Side-chain requirements for a nanobody against a DUF6941 family protein

The target was a DUF6941 family protein from Rhodococcus, with the sequence MRIAAAFLATQVTMPEGAGILNVLDAGVSWIDRPSYPAPLSLRLAIFVQPAPEEYGTTVDMTMEIRDESTSDISQPGLKVAALKGKIEPTLNATANGDSFGVLVPLVIDLGSVPIPFHGHYRIKLCVGNAETAVDFQARVSEA

The starting binder was a 112-residue nanobody, with the sequence EVQLVESGGGLVQAGGSLRLSCVASGITISDHYLAWYRQPPGNERDWVATIHGEKPMYADSVKGRFTVSRDNAKNTLYLQMNSLEPEDTATYYCWDRNGKIWGQGTLVTVSS

Backbone model:
Amino acid sequence: MRIAAAFLATQVTMPEGAGILNVLDAGVSWIDRPSYPAPLSLRLAIFVQPAPEEYGTTVDMTMEIRDESTSDISQPGLKVAALKGKIEPTLNATANGDSFGVLVPLVIDLGSVPIPFHGHYRIKLCVGNAETAVDFQARVSEA
Amino acid sequence: EVQLVESGGGLVQAGGSLRLSCVASGITISDHYLAWYRQPPGNERDWVATIHGEKPMYADSVKGRFTVSRDNAKNTLYLQMNSLEPEDTATYYCWDRNGKIWGQGTLVTVSS
């Protein structure tokens, strides 16, 4: 299992059966809110590349969000949110049974995730043995 | 000197209720971001609830069961805990994010 890409976006849709994503504002790395606490209101878009033997199997997925502005008192930063789940990668029909270069799309809806404070945050994502991080800032917007 | 002092922890049966208090000195709580965290036995501290102004938010695991509030006249933060479950067993900490200061914690034990 390899994580080929992971990034935040404002909207993500997945056309049925196509094995692709439609993404709006890919690579967003901050939110601006008049005050905190506030909802994150973003999506996490992910592309994985399974090993051939992983197709049709169940693979564990975990995600944590940590407040990295607390890194001086907690290593790793204090945990704000966590999600555990499983995925079953499949080849889409357009692959014709050939997995070379195929990316499997995943979407995590983070829209309702509470962000308790302004500061620096890290989303740690694990899919099977693969891991990555996506960082963002929560900022107080000017009045 | 800034201090946060938690109280109200104890042993309670599942389905029961407790109210935690955090009395602050050396700060004015209405000017600060205050939160409750909890540390289950053998685990790290997890965020529970934050209140700033009149705007509370909660971790998914406690939504609908816990209520964070404050009394500015008493300079005190509260956590009302209802419908307690054994998974709520933890030491509960008051946190001042602005000063990065923890209280000493108060132990809550929920028996089945």

The site combined a target strand segment (Leu78, Lys79, Val80) with loops bearing Pro37, Pro114, Pro116 and Phe117, near the charged Arg66 and Asp67. Residues were numbered sequentially along each chain, without an antibody scheme. All structures and binding outcomes were computed, and none was measured. Each variant was made from, and compared with, the best design so far, termed the parent.

Variant 1 combined p.Lys55Ser, p.Met57Ile and p.Trp95Val. In CDR2, Lys55 had hydrogen-bonded to the backbone of target Pro37, and Met57 had covered target Pro37, Ala38, Pro39 and Pro114. In CDR3, Trp95 had rested on target Ile73 and Phe117. When these changes were introduced, predicted binding weakened sharply. No reliable complex emerged, perhaps because the shorter side chains left nonpolar surface uncovered.

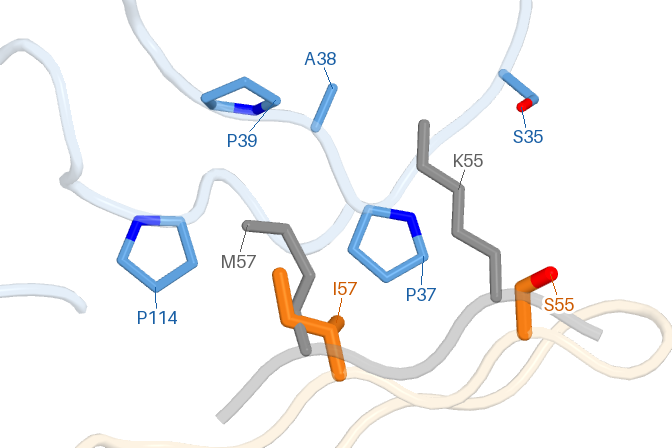
Changes p.Met57Ile and p.Lys55Ser near target Pro37, Pro39 and Pro114, with old side chains gray, new ones orange and target residues blue. Each close-up shows one of several predicted models, with close polar atoms joined by dashes; some don't hold up in repeat predictions, and the text doesn't count them.

Variant 2 carried p.Thr50Asn, p.Met57Phe and p.Tyr58Trp. Alongside Met57, Thr50 had sat against target Pro37, Pro116 and Phe117, while Tyr58 grazed target Pro114. The changes yielded a binder predicted to grip far less firmly than the parent. Its placement was uncertain, but added aromatic bulk evidently did not guarantee a fit.

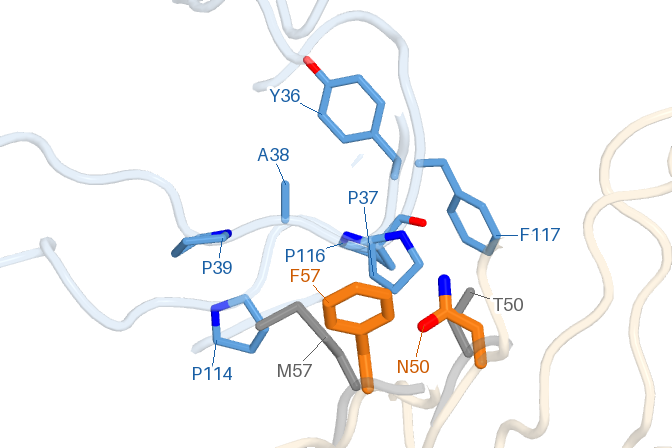
Changes p.Met57Phe and p.Thr50Asn, overlaid on the parent's pose, near target Pro37 and Phe117.

Variant 3 paired p.Met57Val, at the proline contact, with p.Arg97Phe. In CDR3, Arg97 had formed a salt bridge with target Asp67, leaned on Phe117 and hydrogen-bonded to the His118 backbone. This sequence was modelled to bind much more loosely, without a dependable pose. Lost polar bonds or valine's shorter reach could have been responsible.

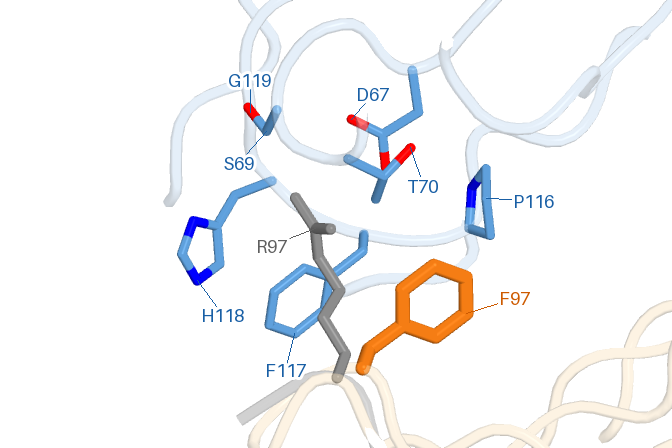
Change p.Arg97Phe near target Asp67, Phe117 and His118.

Variant 4 introduced p.Lys55Asn, p.Pro56Ala and p.Arg97Gln. Lys55 and, marginally, Pro56 had met target Pro37, while Arg97 paired with target Asp67. The predicted outcome was a gain, and this variant became the parent. Asn55 kept the backbone hydrogen bond, and Gln97 stayed against target Phe117. However, the salt bridge to target Asp67 disappeared, as did contacts with target His118 and between binder Lys100 and target Asp72. The contacts therefore did not explain the gain.

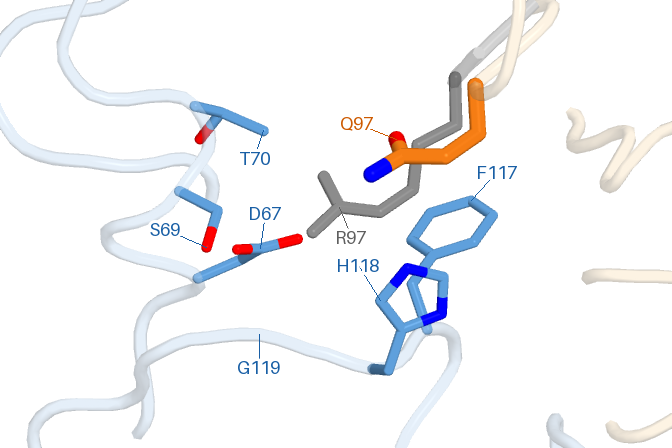
Change p.Arg97Gln near target Asp67, Phe117 and His118.

Variant 5 comprised p.Thr50Leu, p.Tyr58Asn and p.Trp95Ile. Thr50 and Trp95 had both adjoined target Phe117, whereas Tyr58 was peripheral. This binder was a far weaker predicted hit and could not be placed reliably. Hydrophobicity alone may have been no substitute for shape around that ring.

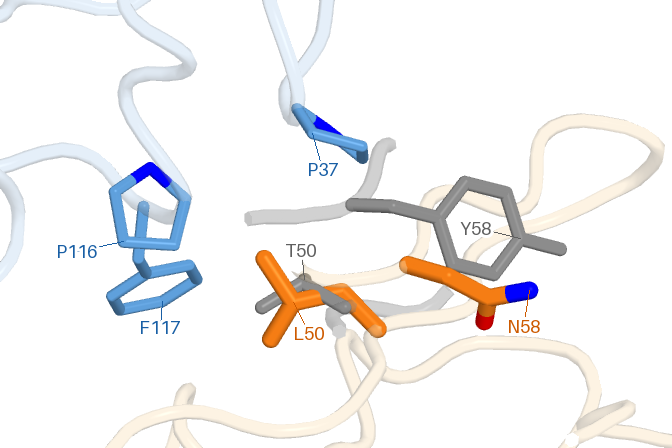
Changes p.Thr50Leu and p.Tyr58Asn near target Pro37, Pro116 and Phe117.

Variant 6 joined p.Tyr33Lys to p.Asn55Thr. Tyr33, in CDR1, had lain against target Tyr36 and Phe117, and Asn55 had bonded to target Pro37. Carrying both changes, the binder was expected to bind much worse, and its pose was unresolved. Lysine may have suited the aromatic surface poorly, or threonine may have missed the backbone.

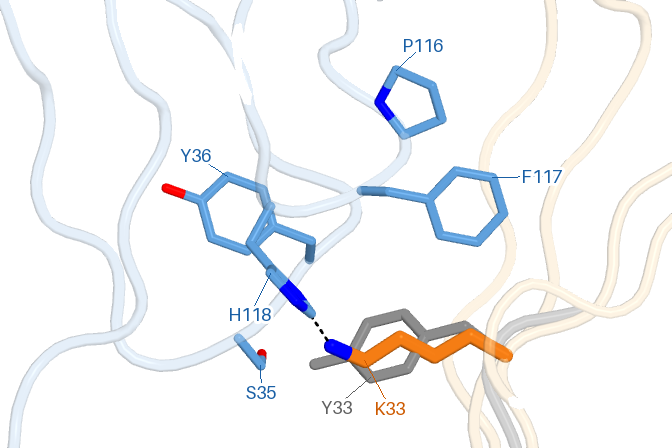
Change p.Tyr33Lys near target Tyr36 and Phe117.

Variant 7 combined p.Tyr33Asp, at the same aromatic contact, with p.Asn98Asp, at a CDR3 position lacking persistent target contact. With these changes, predicted binding improved, and the variant became the parent. Asp33 retained only target Phe117. Elsewhere, binder Gln97 gained a hydrogen bond to target Asp67, and binder Trp95 and Glu44 gained packing against target Leu78 and Lys79, respectively, while binder Trp102 left target Ile73. The interface may have settled more favorably, although neither change could be credited alone.

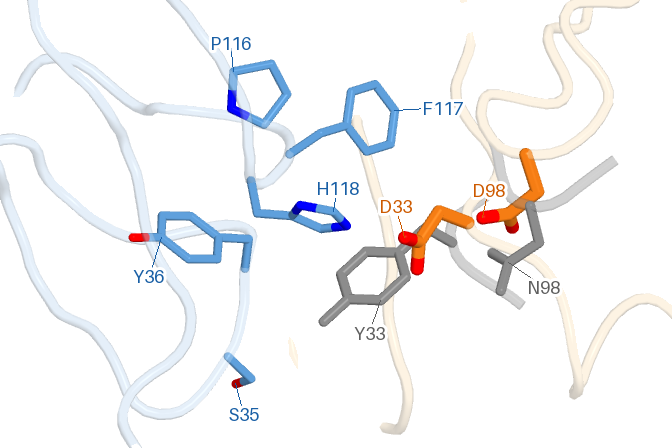
Changes p.Tyr33Asp and p.Asn98Asp, shown with target Tyr36 and Phe117.

Variant 8 carried p.Asp33Ser, p.Gly53Leu and p.Gln97His. Asp33 and Gln97 had touched target Phe117, while Gly53 had no lasting partner. The resulting binder was predicted to grip about as firmly as the parent, which was retained. Ser33 and His97 both met target Phe117, but the bond to target Asp67 was lost and the packing shifts of variant 7 were reversed. Neither that bond nor a charge at position 33 appeared essential.

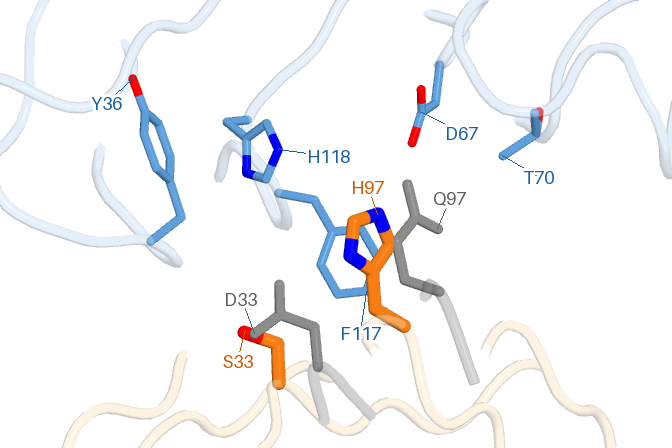
Changes p.Gln97His and p.Asp33Ser near target Asp67 and Phe117.

Variant 9 paired p.Leu34Pro with p.Tyr58Asp, replacing residues that had only brushed target Phe117 and Pro114, respectively. The sequence bound far more loosely in the prediction, with no trustworthy arrangement. Proline, which lacks a backbone amide hydrogen, may have disturbed the nanobody's fold.

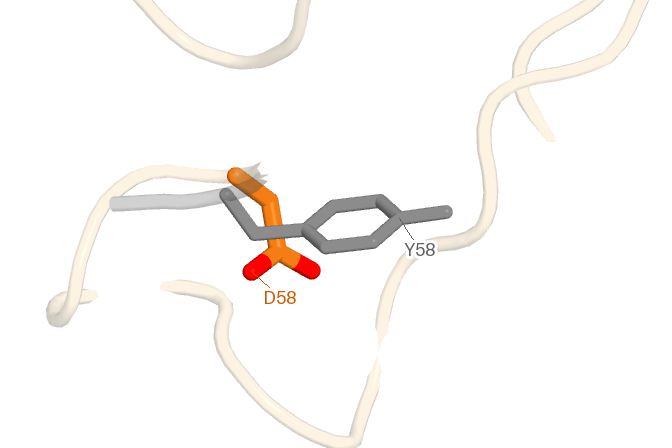
Change p.Tyr58Asp, with no target residue close enough to be drawn.

Variant 10 introduced p.Ala56Pro, p.Gln97His and p.Gly99Ala. Ala56 had skimmed target Pro37, Gln97 had bonded to target Asp67, and Gly99 had no stable contact. The computed outcome was a large loss, leaving the pose undetermined. Since Pro56 and His97 had each been accommodated before, lost glycine flexibility in CDR3 was a plausible but unisolated cause.

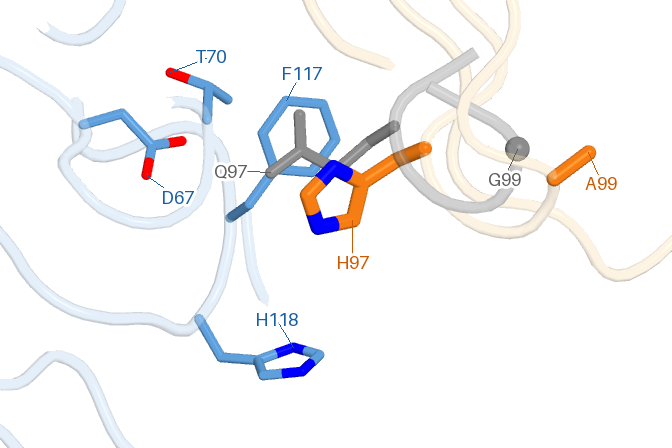
Changes p.Gln97His and p.Gly99Ala, shown with target Asp67 and Phe117.

Variant 11 comprised p.Asp33Met, p.Leu34Val and p.His52Tyr. Asp33 and Leu34 had bordered target Phe117, and His52 had lightly touched target Ser35, Tyr36 and Pro37. This binder was a much weaker predicted hit, with no clear docking position. Larger side chains at 33 and 52 may have crowded the target loops.

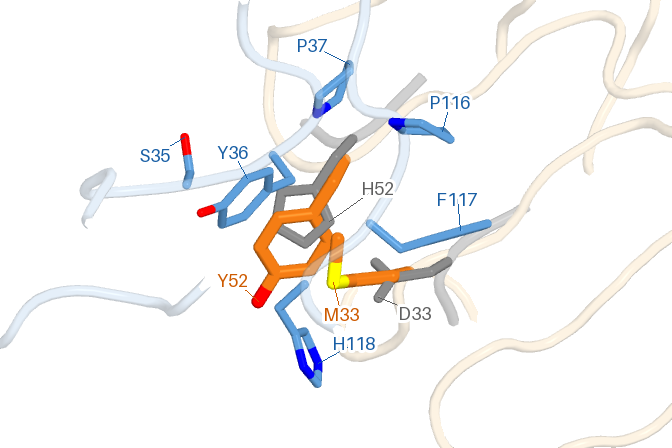
Changes p.Asp33Met and p.His52Tyr near target Tyr36, Pro37 and Phe117.

Variant 12 combined p.Asp33Trp, beside target Phe117, with p.Ala56Leu and p.Tyr58Trp, at glancing contacts with target Pro37 and Pro114. Carrying these, the binder was predicted to bind far worse. No contacts could be assigned, although the added volume suggested crowding.

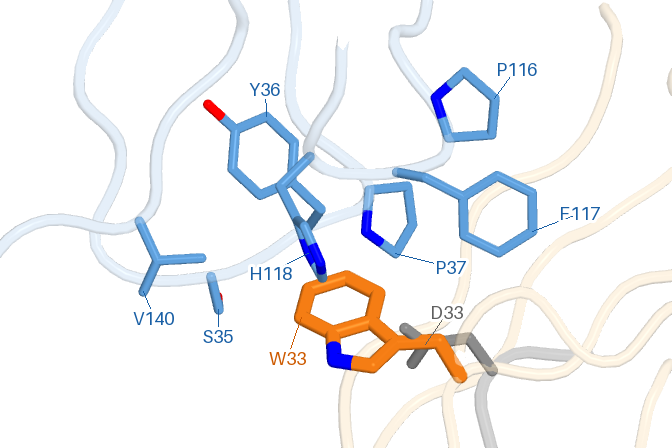
Change p.Asp33Trp near target Tyr36, Phe117 and His118.

Variant 13 carried p.Thr50Tyr and p.Trp95Ile. Both original residues had contacted target Phe117, with Trp95 also spanning target Ile73 and Leu78. Once they were replaced, modelled binding weakened greatly and no credible complex remained. Tyrosine may have overfilled one space while isoleucine underfilled the other.

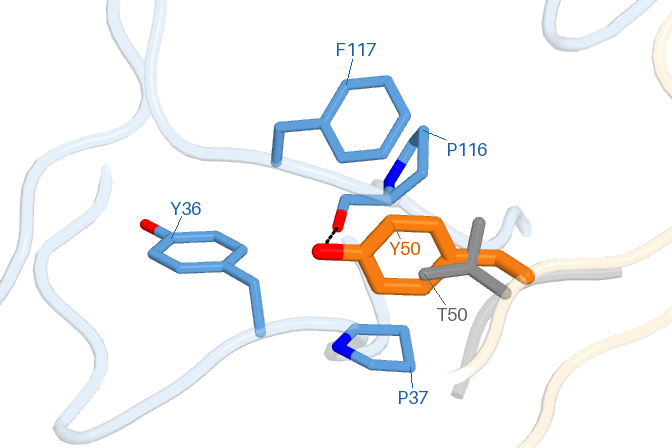
Change p.Thr50Tyr near target Pro37, Pro116 and Phe117.

Variant 14 paired p.Thr28Asp with p.Met57Ala. Thr28, in CDR1, had made no sustained contact, whereas Met57 had stretched across the target's prolines. The pair yielded a far less firm predicted grip and an uncertain pose. Loss of methionine's packing was the likelier explanation.

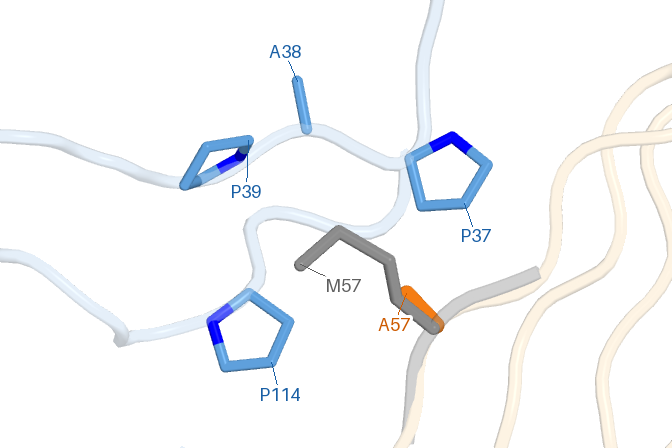
Change p.Met57Ala, overlaid on the parent's pose, near target Pro37, Pro39 and Pro114.

Variant 15 introduced p.Thr50Arg and p.Tyr58Arg, where threonine had nestled against target Pro37, Pro116 and Phe117 and tyrosine had skirted target Pro114. The sequence was computed to bind much more loosely, without a settled orientation. A long, charged side chain probably suited the nonpolar surroundings of position 50 poorly.

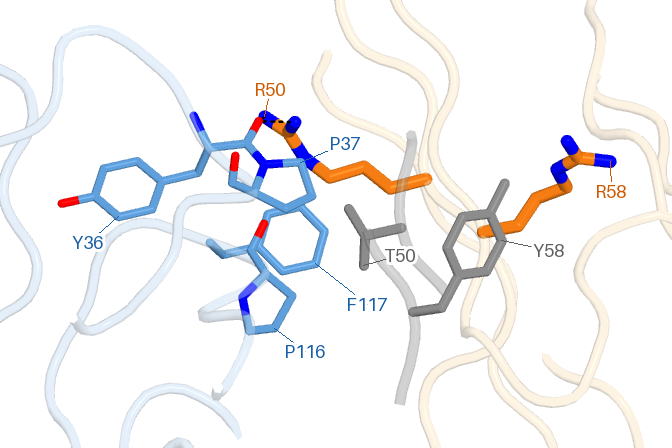
Changes p.Thr50Arg and p.Tyr58Arg near target Pro37, Pro116 and Phe117.

Variant 16 comprised p.Thr50Leu, p.Gln97Ala and p.Lys100Arg. Thr50 and Gln97 had flanked target Phe117, and Lys100 had just reached target Ser69. Against the parent, the predicted outcome was a heavy loss. No reliable structure was obtained, but disrupted packing around target Phe117 was a possible cause.

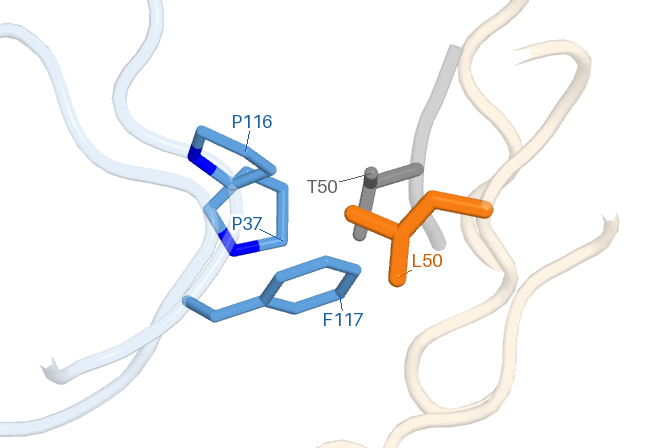
Change p.Thr50Leu near target Pro37, Pro116 and Phe117.

Variant 17 combined p.Leu34Ser, p.His52Val and p.Tyr58Met, all replacing residues in faint contact with the target loops. This binder was a weaker predicted hit than the parent. Val52 packed against target Tyr36 and Pro37, while Ser34 and Met58 remained marginal. Binder Trp95 lost target Leu78 and binder Gln97 lost its bond to target Asp67, which may have contributed, although variant 8 had tolerated both losses.

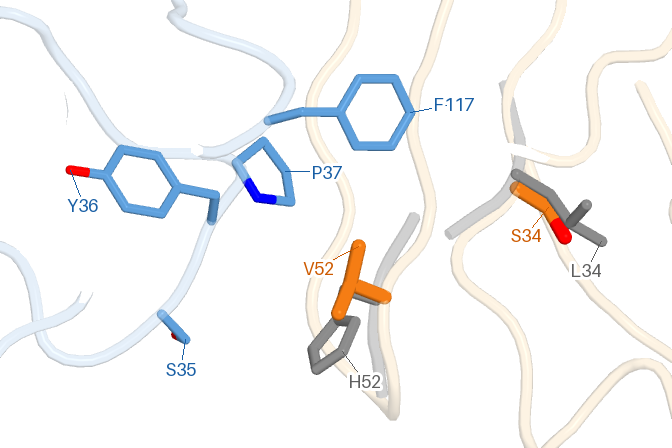
Changes p.His52Val and p.Leu34Ser near target Tyr36, Pro37 and Phe117.

Variant 18 carried p.Ala35Leu, p.His52Phe and p.Asn55Arg. Ala35 had abutted target Phe117, while His52 grazed target Pro37 and Asn55 bonded to its backbone. With these changes, the binder was expected to bind far worse and could not be positioned with confidence. Each replacement was larger, so steric interference was plausible.

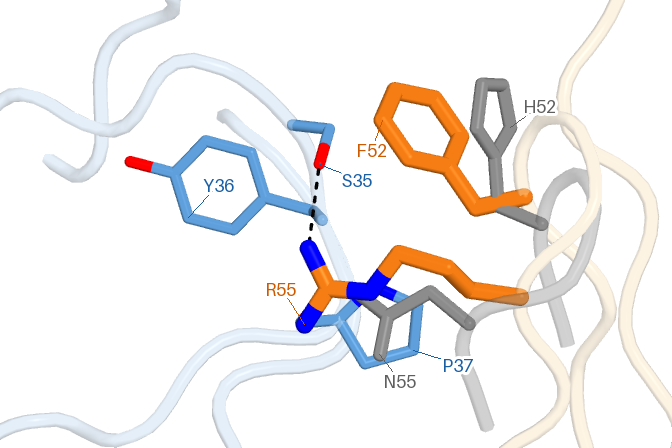
Changes p.Asn55Arg and p.His52Phe near target Ser35, Tyr36 and Pro37.

The best design overall was variant 7, which carried p.Tyr33Asp, p.Lys55Asn, p.Pro56Ala, p.Arg97Gln and p.Asn98Asp. It was predicted to bind far better than the starting nanobody, with moderate confidence in the interface. Its sequence was EVQLVESGGGLVQAGGSLRLSCVASGITISDHDLAWYRQPPGNERDWVATIHGENAMYADSVKGRFTVSRDNAKNTLYLQMNSLEPEDTATYYCWDQDGKIWGQGTLVTVSS

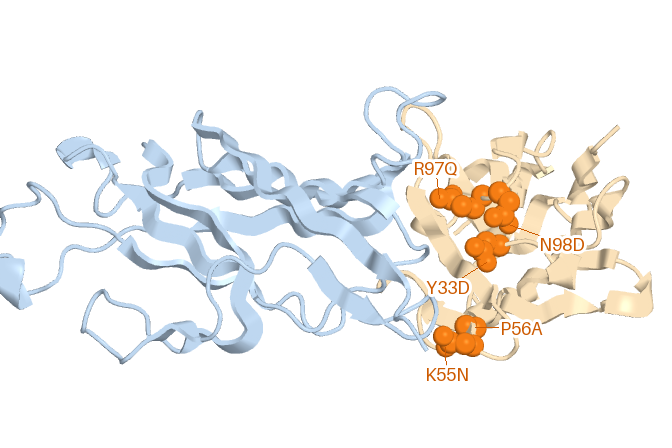
The final complex, with the target pale blue, the binder pale orange and side chains differing from the start as orange spheres.

Taken together, the predictions favored a binder that surrounded target Phe117 with small Ala35 and Thr50, the broad ring of Trp95, a short polar residue at 33, and glutamine or possibly histidine at 97. At target Pro37 they favored flexible, nonpolar Met57 and a hydrogen-bond donor such as Asn55. The binder's framework, which was never varied, supplied the remaining contacts: Glu44 and Asp46 formed salt bridges with target Lys79, and Glu44 another with target Arg66. Binder Trp47 bonded backbone to backbone with target Lys79 and covered target Val80, Pro114 and Pro116, while binder Tyr37 and Trp102 met target Leu78.

The predictions disfavored designs that enlarged Thr50, replaced Met57 or Trp95, or placed lysine, methionine or tryptophan at 33. Variants altering Leu34, His52 or Tyr58 also fared worse, despite those residues' slight contacts. Because every variant combined several changes, these preferences remained inferences about the individual positions.